# Nanobody substitutions against an acyl carrier protein

The target is an acyl carrier protein from Nocardiaceae: MATQFTLEDLRRILREGSGDSAGLDGDFAEIEFETLGYESLALLETTSRIKREFGVTLDDDAVVAATTPQQLVDLVNTALLADAQAP

The starting binder is a nanobody, numbered sequentially along its chain: EVQLVESGGGLVQPGGSLRLSCAASGRVTDNFVYGWFRQAPGKGRELVASISGSSGITYYPDSVEGRFTISRDNAKRMVYLQMNSLRAEDTAVYYCAALDLSYDDPDSLYWGQGTQVTVSS

A model of the two together, with the target as the first chain:
């Protein structure tokens, strides 16, 4: 089963954990988390939820380096690729 | 339709290096995650490196310990795996894979046919 992590998944998780932000309503992929109003602690909580919901292992240093939503989505998907299997 | 073709495999002595190449063709966009997998005889297929096509973020499992480096050239539609300090346990068929992030279904995952890497003295 090929599971993907999407910007919509991230939008949902951010809203559930840190509350709604007007910046999340549009194309937020390239807006830095700091600009969106999300601090490091909120991002650690967000990644903890991602790890639990999607069953991924994420290196904390890599998570800190993902400063935009698109970078975090990319990181999660690079880790999820480990679960992909060829028929 | 996307096609992946690996090259660069071969026989190398322990401690040696190889660079694998993966040429992607067809309906390729920057919205892919590329990965290199390997499969040793009698074992399952395991990821050894992955890279996002859009941001260039990489992922490596602990088993390669900084010995392998994935990179890409989006203009040439190429993905590379630089393998250094090779060991006998790295002997496997290496596969290039691509996941199209534009879709969420099994048909968005593409595989190459593999290239053999043999590390032996």
């Amino acid at each position: 089963m090929a599971t993907q992590f999407t910007l919509e998944d991230l939008r949902r998780i951010l809203r559930e954990g840190s509350g709604d932000s007007a910046g999340l309503d549009g194309d937020f992929a390239e807006i830095e988390f700091e600009t969106l109003g999300y601090e490091s602690l909120a991002l650690l909580e967000t990644t903890s939820r991602i790890k639990r919901e999607f069953g991924v292992t994420l290196d904390d240093d890599a998570v800190v380096a993902a400063t935009t939503p698109q970078q975090l989505v990319d990181l999660v998907n690079t880790a999820l690729l480990a679960d992909a299997q060829a028929p | 339709e996307v096609q992946l073709v690996e090259s660069g495999g071969g026989l190398v002595q322990p401690g040696g290096s190889l660079r694998l190449s993966c040429a992607a063709s067809g309906r390729v966009t920057d919205n892919f995650v590329y990965g290199w997998f390997r499969q040793a005889p009698g074992k399952g297929r395991e990821l050894v490196a992955s890279i996002s096509g859009s941001s260039g973020i990489t992922y490596y499992p602990d088993s390669v310990e900084g010995r392998f480096t994935i990179s890409r050239d989006n203009a040439k539609r190429m993905v590379y795996l630089q393998m250094n300090s090779l060991r006998a346990e790295d002997t496997a068929v290496y596969y290039c894979a691509a996941l199209d992030l534009s879709y969420d279904d099994p048909d968005s995952l593409y595989w190459g046919q593999g290239t053999q890497v043999t590390v032996s003295s």

All structures and outcomes here are computed predictions, untested by experiment.

## CDR3 and the tip of CDR2

With I to V at position 57 and L to R at position 99, is the binder predicted to be stronger than the starting design, our first reference?

Result: Yes, much stronger, and this mutant becomes the reference. L99 only grazes target Q4 and L81, whereas R99 lies against L81 and hydrogen-bonds to the backbone of target T3. The smaller V57 keeps target L75 and trades Q71 for D74. Arginine's long stem and polar tip plausibly suit this mixed surface, though either substitution could contribute.

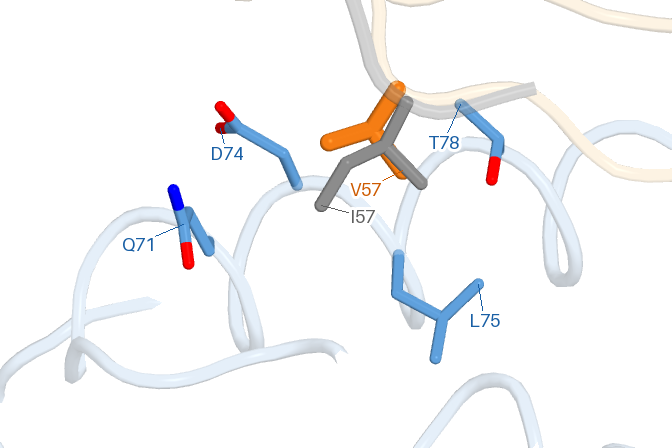
I to V at position 57 beside target Q71, D74 and L75, with the old side chain gray, the new one orange and target residues blue. These views use one predicted model apiece and draw its polar contacts as dashes; the discussion ignores those that don't recur across predictions.

Are R to E at position 99 and Y to N at position 103 harmful or helpful?

Result: Very harmful, the model suggests. The binder adopts another pose. E99 forms a salt bridge with target K51 instead of reaching T3, and the backbone bond from position 103 moves from target Q4 to K51. An attractive ion pair need not mean a better complex.

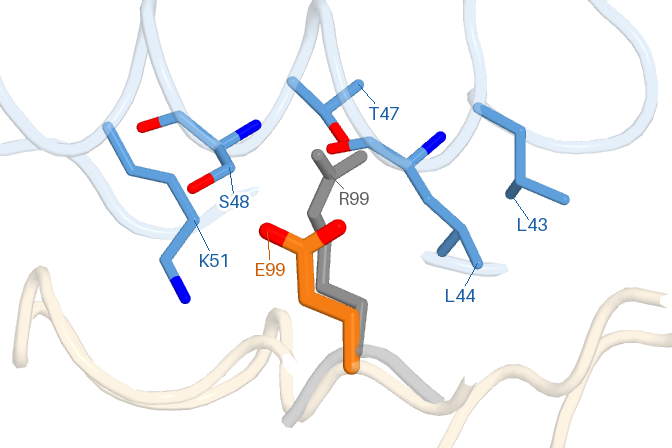
R to E at position 99 near target L44, T47, S48 and K51, with the old binder laid onto the new pose.

Do S to T at position 55 and L to W at position 109 weaken or strengthen the predicted association?

Result: They weaken it greatly, and no reliable pose emerges. In the reference, S55 hydrogen-bonds to target D74 and L109 rests on target A84. The bulky tryptophan may not fit there, but this pair alone cannot tell us.

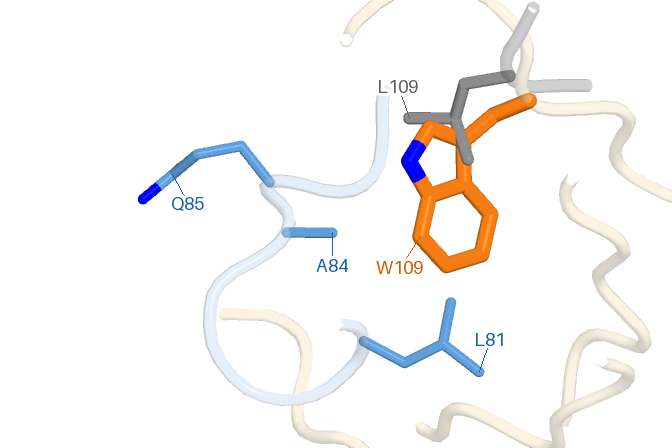
L to W at position 109, with target L81, A84 and Q85.

Would ordering S to H at position 55 with R to D at position 99 give us a better binder?

Result: No, a far worse one is expected. The pose changes again: H55 bonds to target D61 rather than D74, and D99 merely brushes target L44 and K51. Both mutants with an acid at 99 relocate, suggesting that negative charge there suits the original site poorly.

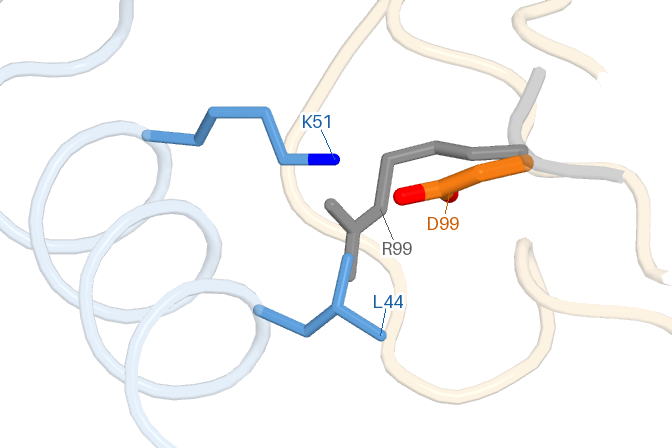
R to D at position 99 near target L44 and K51, with the old binder laid onto the new pose.

## The loops around target T78 and Q4

Suppose we put in V to Q at position 33 and S to L at position 50. Would the binder become poorer?

Result: Yes, far poorer in the prediction, with no dependable placement. The reference's V33 sits against target N77, T78 and L81, while S50 hydrogen-bonds to the T78 backbone. Leucine lacks that hydroxyl, and both replacements probably crowd the target helix.

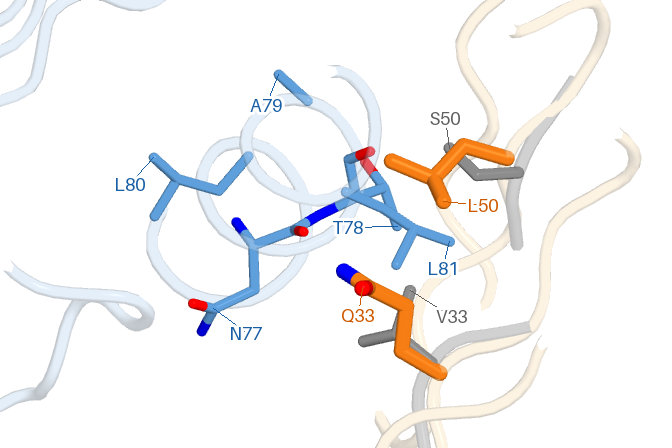
V to Q at position 33 and S to L at position 50, laid onto the earlier pose beside target N77, T78 and L81.

Is the mutant with Y to P at position 34 and D to N at position 104 a stronger binder than the reference?

Result: No, it is modelled as much weaker. N104 loses the hydrogen bond D104 makes to target T3. Position 34 hardly meets the target either way, yet V33 and R99 both leave target L81, and R99 releases T3. Proline may distort the strand supporting these contacts.

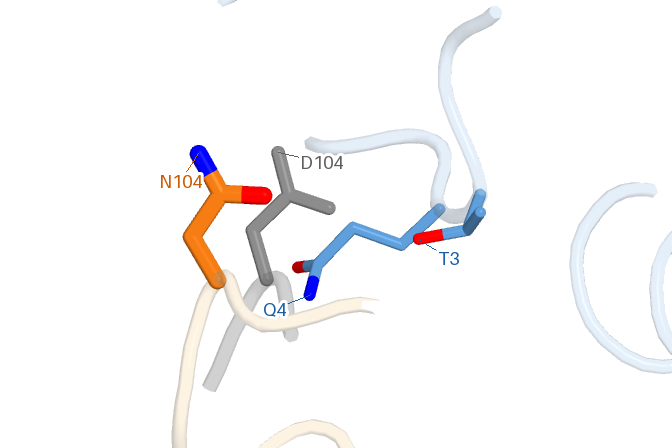
D to N at position 104, with target T3 and Q4.

Do I to Y at position 51 and S to R at position 55 help or harm?

Result: They are predicted to do considerable harm. R55 lies along target Q70 and D74, but the serine's hydrogen bond to D74 is gone, with no salt bridge in its place. Position 51 stays marginal to the interface, so tyrosine may instead disturb the nanobody's own packing.

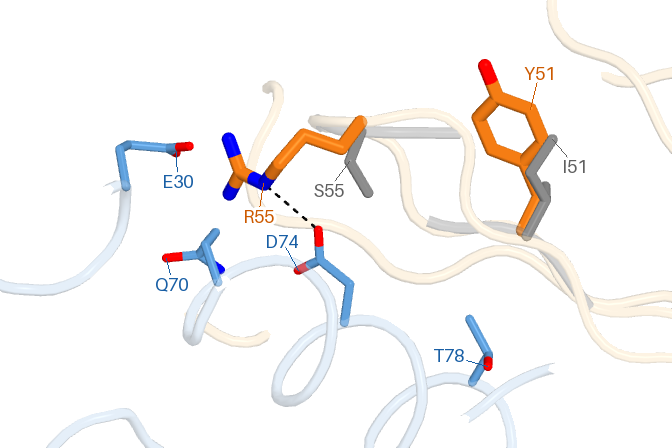
S to R at position 55 and I to Y at position 51, with target Q70, D74 and T78.

Is the association strengthened or weakened by R to K at position 99 and L to E at position 101?

Result: Sharply weakened in the model, which cannot settle on a pose. The reference's R99 reaches target T3 and L81, and L101 covers target Q4 and N77. Lysine preserves the charge, whereas glutamate puts a charge where a hydrophobic side chain sat, arguably the greater disruption.

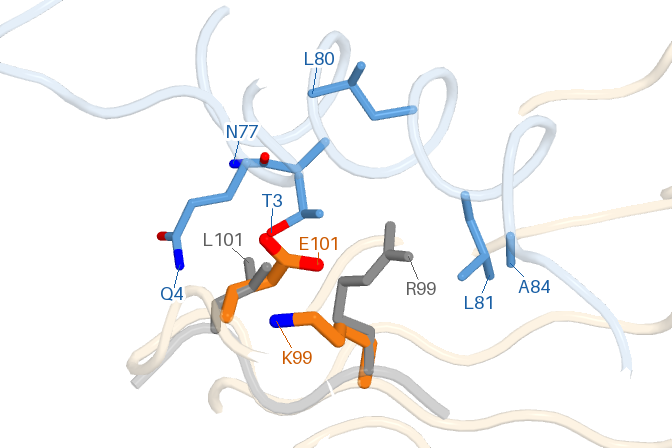
R to K at position 99 and L to E at position 101, laid onto the earlier pose near target T3, Q4, N77 and L81.

## CDR2 and the flanks of CDR3

If we order S to G at position 54 with L to I at position 109, do we get a better binder?

Result: No, the prediction is about equivalent, and the reference stays. S54 only skims target D74 here, so glycine gives up little. I109 rests on target A84 as leucine does, suggesting that a similarly sized aliphatic side chain suffices.

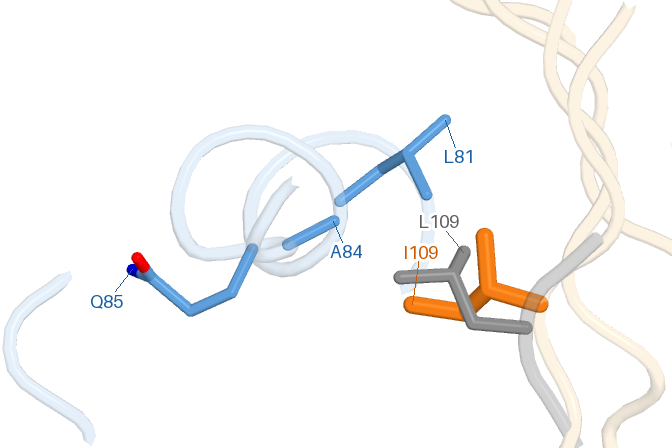
L to I at position 109, with target L81, A84 and Q85.

Suppose S to K at position 50 and Y to R at position 59 were present. Would binding suffer?

Result: Yes, severely by prediction, and no credible pose remains. The mutant removes the S50 hydroxyl that bonds to target T78 and the Y59 ring that covers target T78 and A79. Long, charged side chains seem ill suited to this close approach.

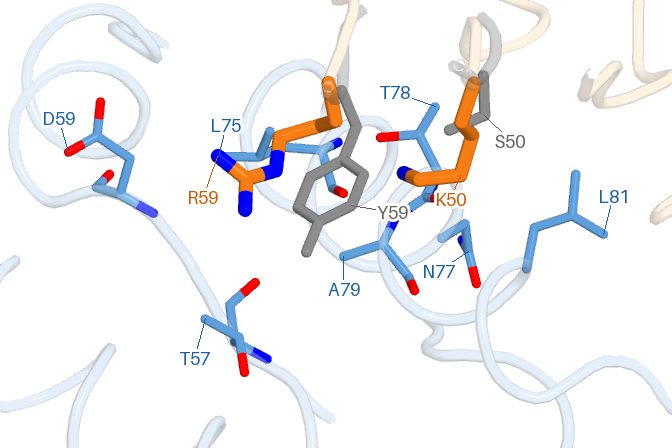
Y to R at position 59 and S to K at position 50, laid onto the earlier pose near target T57, T78 and A79.

Do S to A at position 52 and S to T at position 55 make a stronger binder than the reference?

Result: Yes, a stronger one is predicted, and it becomes the reference. A52 touches target D74 as serine did. T55 keeps the side-chain hydrogen bond to D74, adds one from its backbone, and nestles against target Q70, Q71 and D74. Threonine's extra methyl plausibly improves the fit, although the credit belongs to the pair. Its tolerance here also points to W109 as the likelier problem earlier.

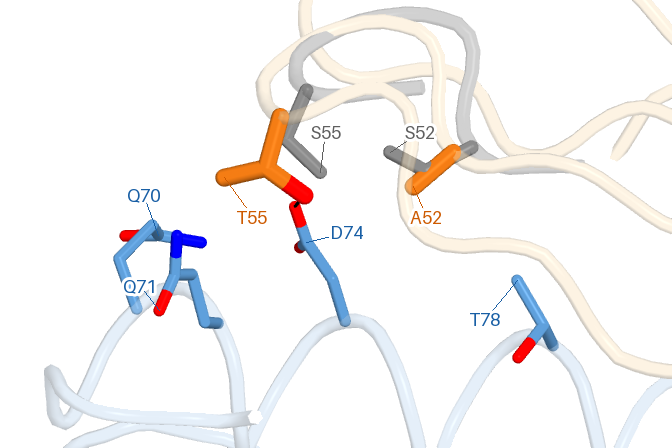
S to T at position 55 and S to A at position 52, with target Q70, Q71 and D74.

Are I to Y at position 51 and L to M at position 101 helpful or harmful?

Result: Harmful, according to the model. M101 retains leucine's contacts with target Q4 and N77, and Y51 remains peripheral, but V33 loses target N77 and L81. The substituted residues' own contacts do not explain this, though both mutants carrying Y51 fare worse.

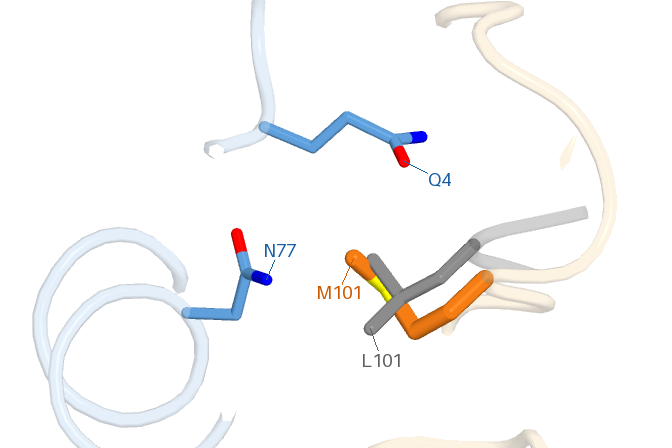
L to M at position 101, with target Q4 and N77.

Do T to L at position 55 and Y to W at position 59 weaken or strengthen the association?

Result: They weaken the computed association. L55 touches only target Q71, giving up the hydrogen bonds to D74. W59 still covers target T78 and A79 and gains a bond to the target's T57 backbone, so the loss at 55 looks the likelier cause.

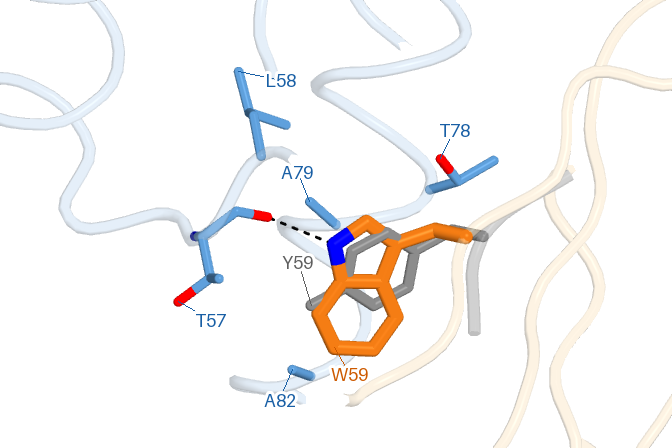
Y to W at position 59, with target T57, T78 and A79.

## The CDR3 rim and the helix contacts

Would ordering V to L at position 33 with P to E at position 106 improve on the reference?

Result: No, we should expect a worse binder. L33 keeps target N77 and T78 but misses L81, and T55 loses its backbone bond to target D74. Position 106 has no lasting target contact as either residue. Valine's compact shape may fit the helix better.

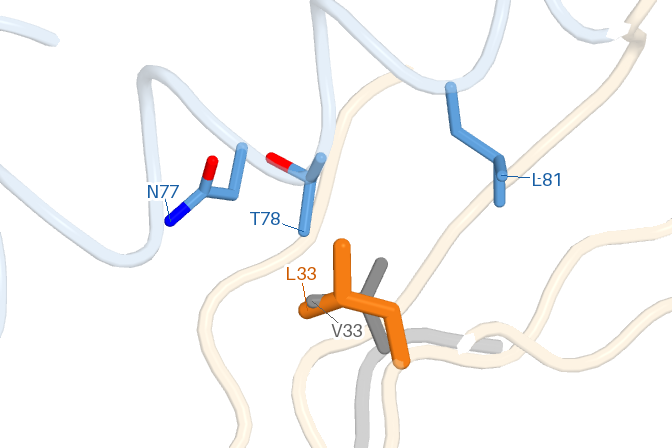
V to L at position 33, with target N77, T78 and L81.

Suppose the binder carries S to R at position 54 and P to E at position 106. Is it poorer?

Result: No, it is predicted to be about as good, and the reference stays. R54 leans on target Q70, replacing the hydrogen bond S54 now makes to D74. E106 again stays clear of the target, and T55 again loses its backbone bond. Since both are tolerated here, suspicion for the previous mutant falls on L33.

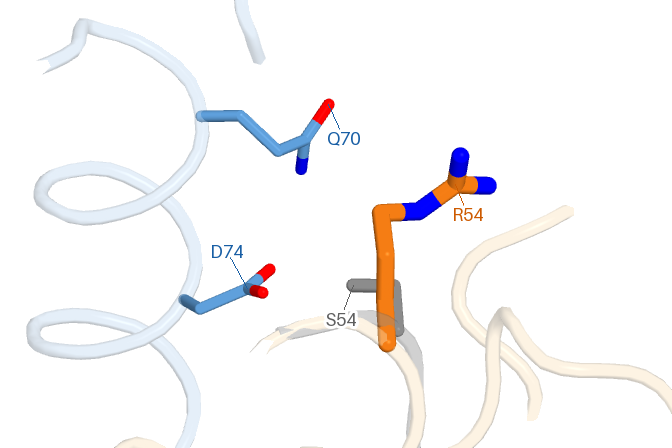
S to R at position 54, with target Q70 and D74.

Is the mutant with R to K at position 99 and P to K at position 106 stronger than the reference?

Result: No, the two are modelled as roughly equal, so the reference is kept. K99 still hydrogen-bonds to target T3, though it gives up L81, and K106 makes no persistent contact. Lysine thus seems acceptable at 99, which implicates E101 in the earlier loss of pose.

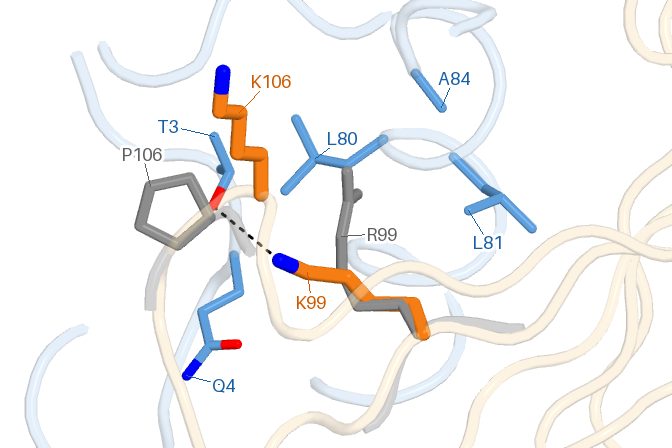
R to K at position 99 and P to K at position 106, with target T3, Q4 and L81.

## The whole interface

The best design carries S to A at position 52, S to T at position 55, I to V at position 57 and L to R at position 99. It is predicted to bind far better than the start, with a confidently modelled interface.

Its sequence is: EVQLVESGGGLVQPGGSLRLSCAASGRVTDNFVYGWFRQAPGKGRELVASIAGSTGVTYYPDSVEGRFTISRDNAKRMVYLQMNSLRAEDTAVYYCAARDLSYDDPDSLYWGQGTQVTVSS

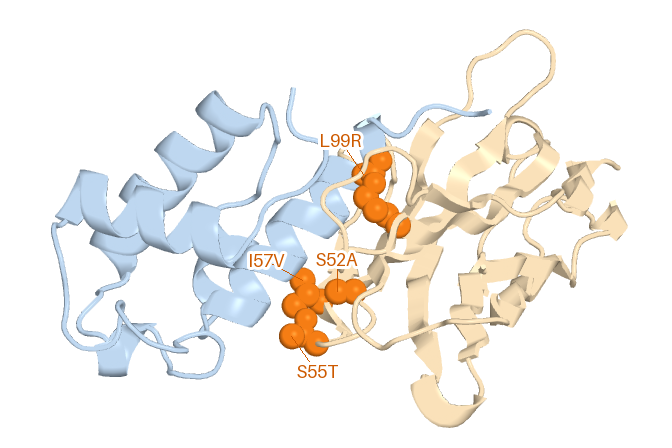
The whole final complex, with the target pale blue, the binder pale orange and the side chains that differ from the start as orange spheres.

What does this target want? The predictions favor a close fit along its helix from Q70 to A82. Binder position 55 does best with a small hydroxyl-bearing residue aimed at target D74, with compact neighbors at 52 and 57. Around target T78, the favored binder residues are valine at 33, serine at 50 and an aromatic ring at 59.

Near target T3 and Q4, the predictions favor a long, positive side chain at binder position 99, leucine at 101, and keeping Y103 and D104. Leucine or isoleucine at binder position 109 suits target A84. The framework's F37, R45, L47 and W111, all untested, cover target L81, A82 and the tail. Binder positions 54 and 106 appear permissive.

Mostly on the evidence of paired substitutions, the predictions argue against acids at binder positions 99 and 101, extra bulk at 33, 50, 51 and 109, proline at 34, arginine at 59, and large replacements for the hydroxyl at 55.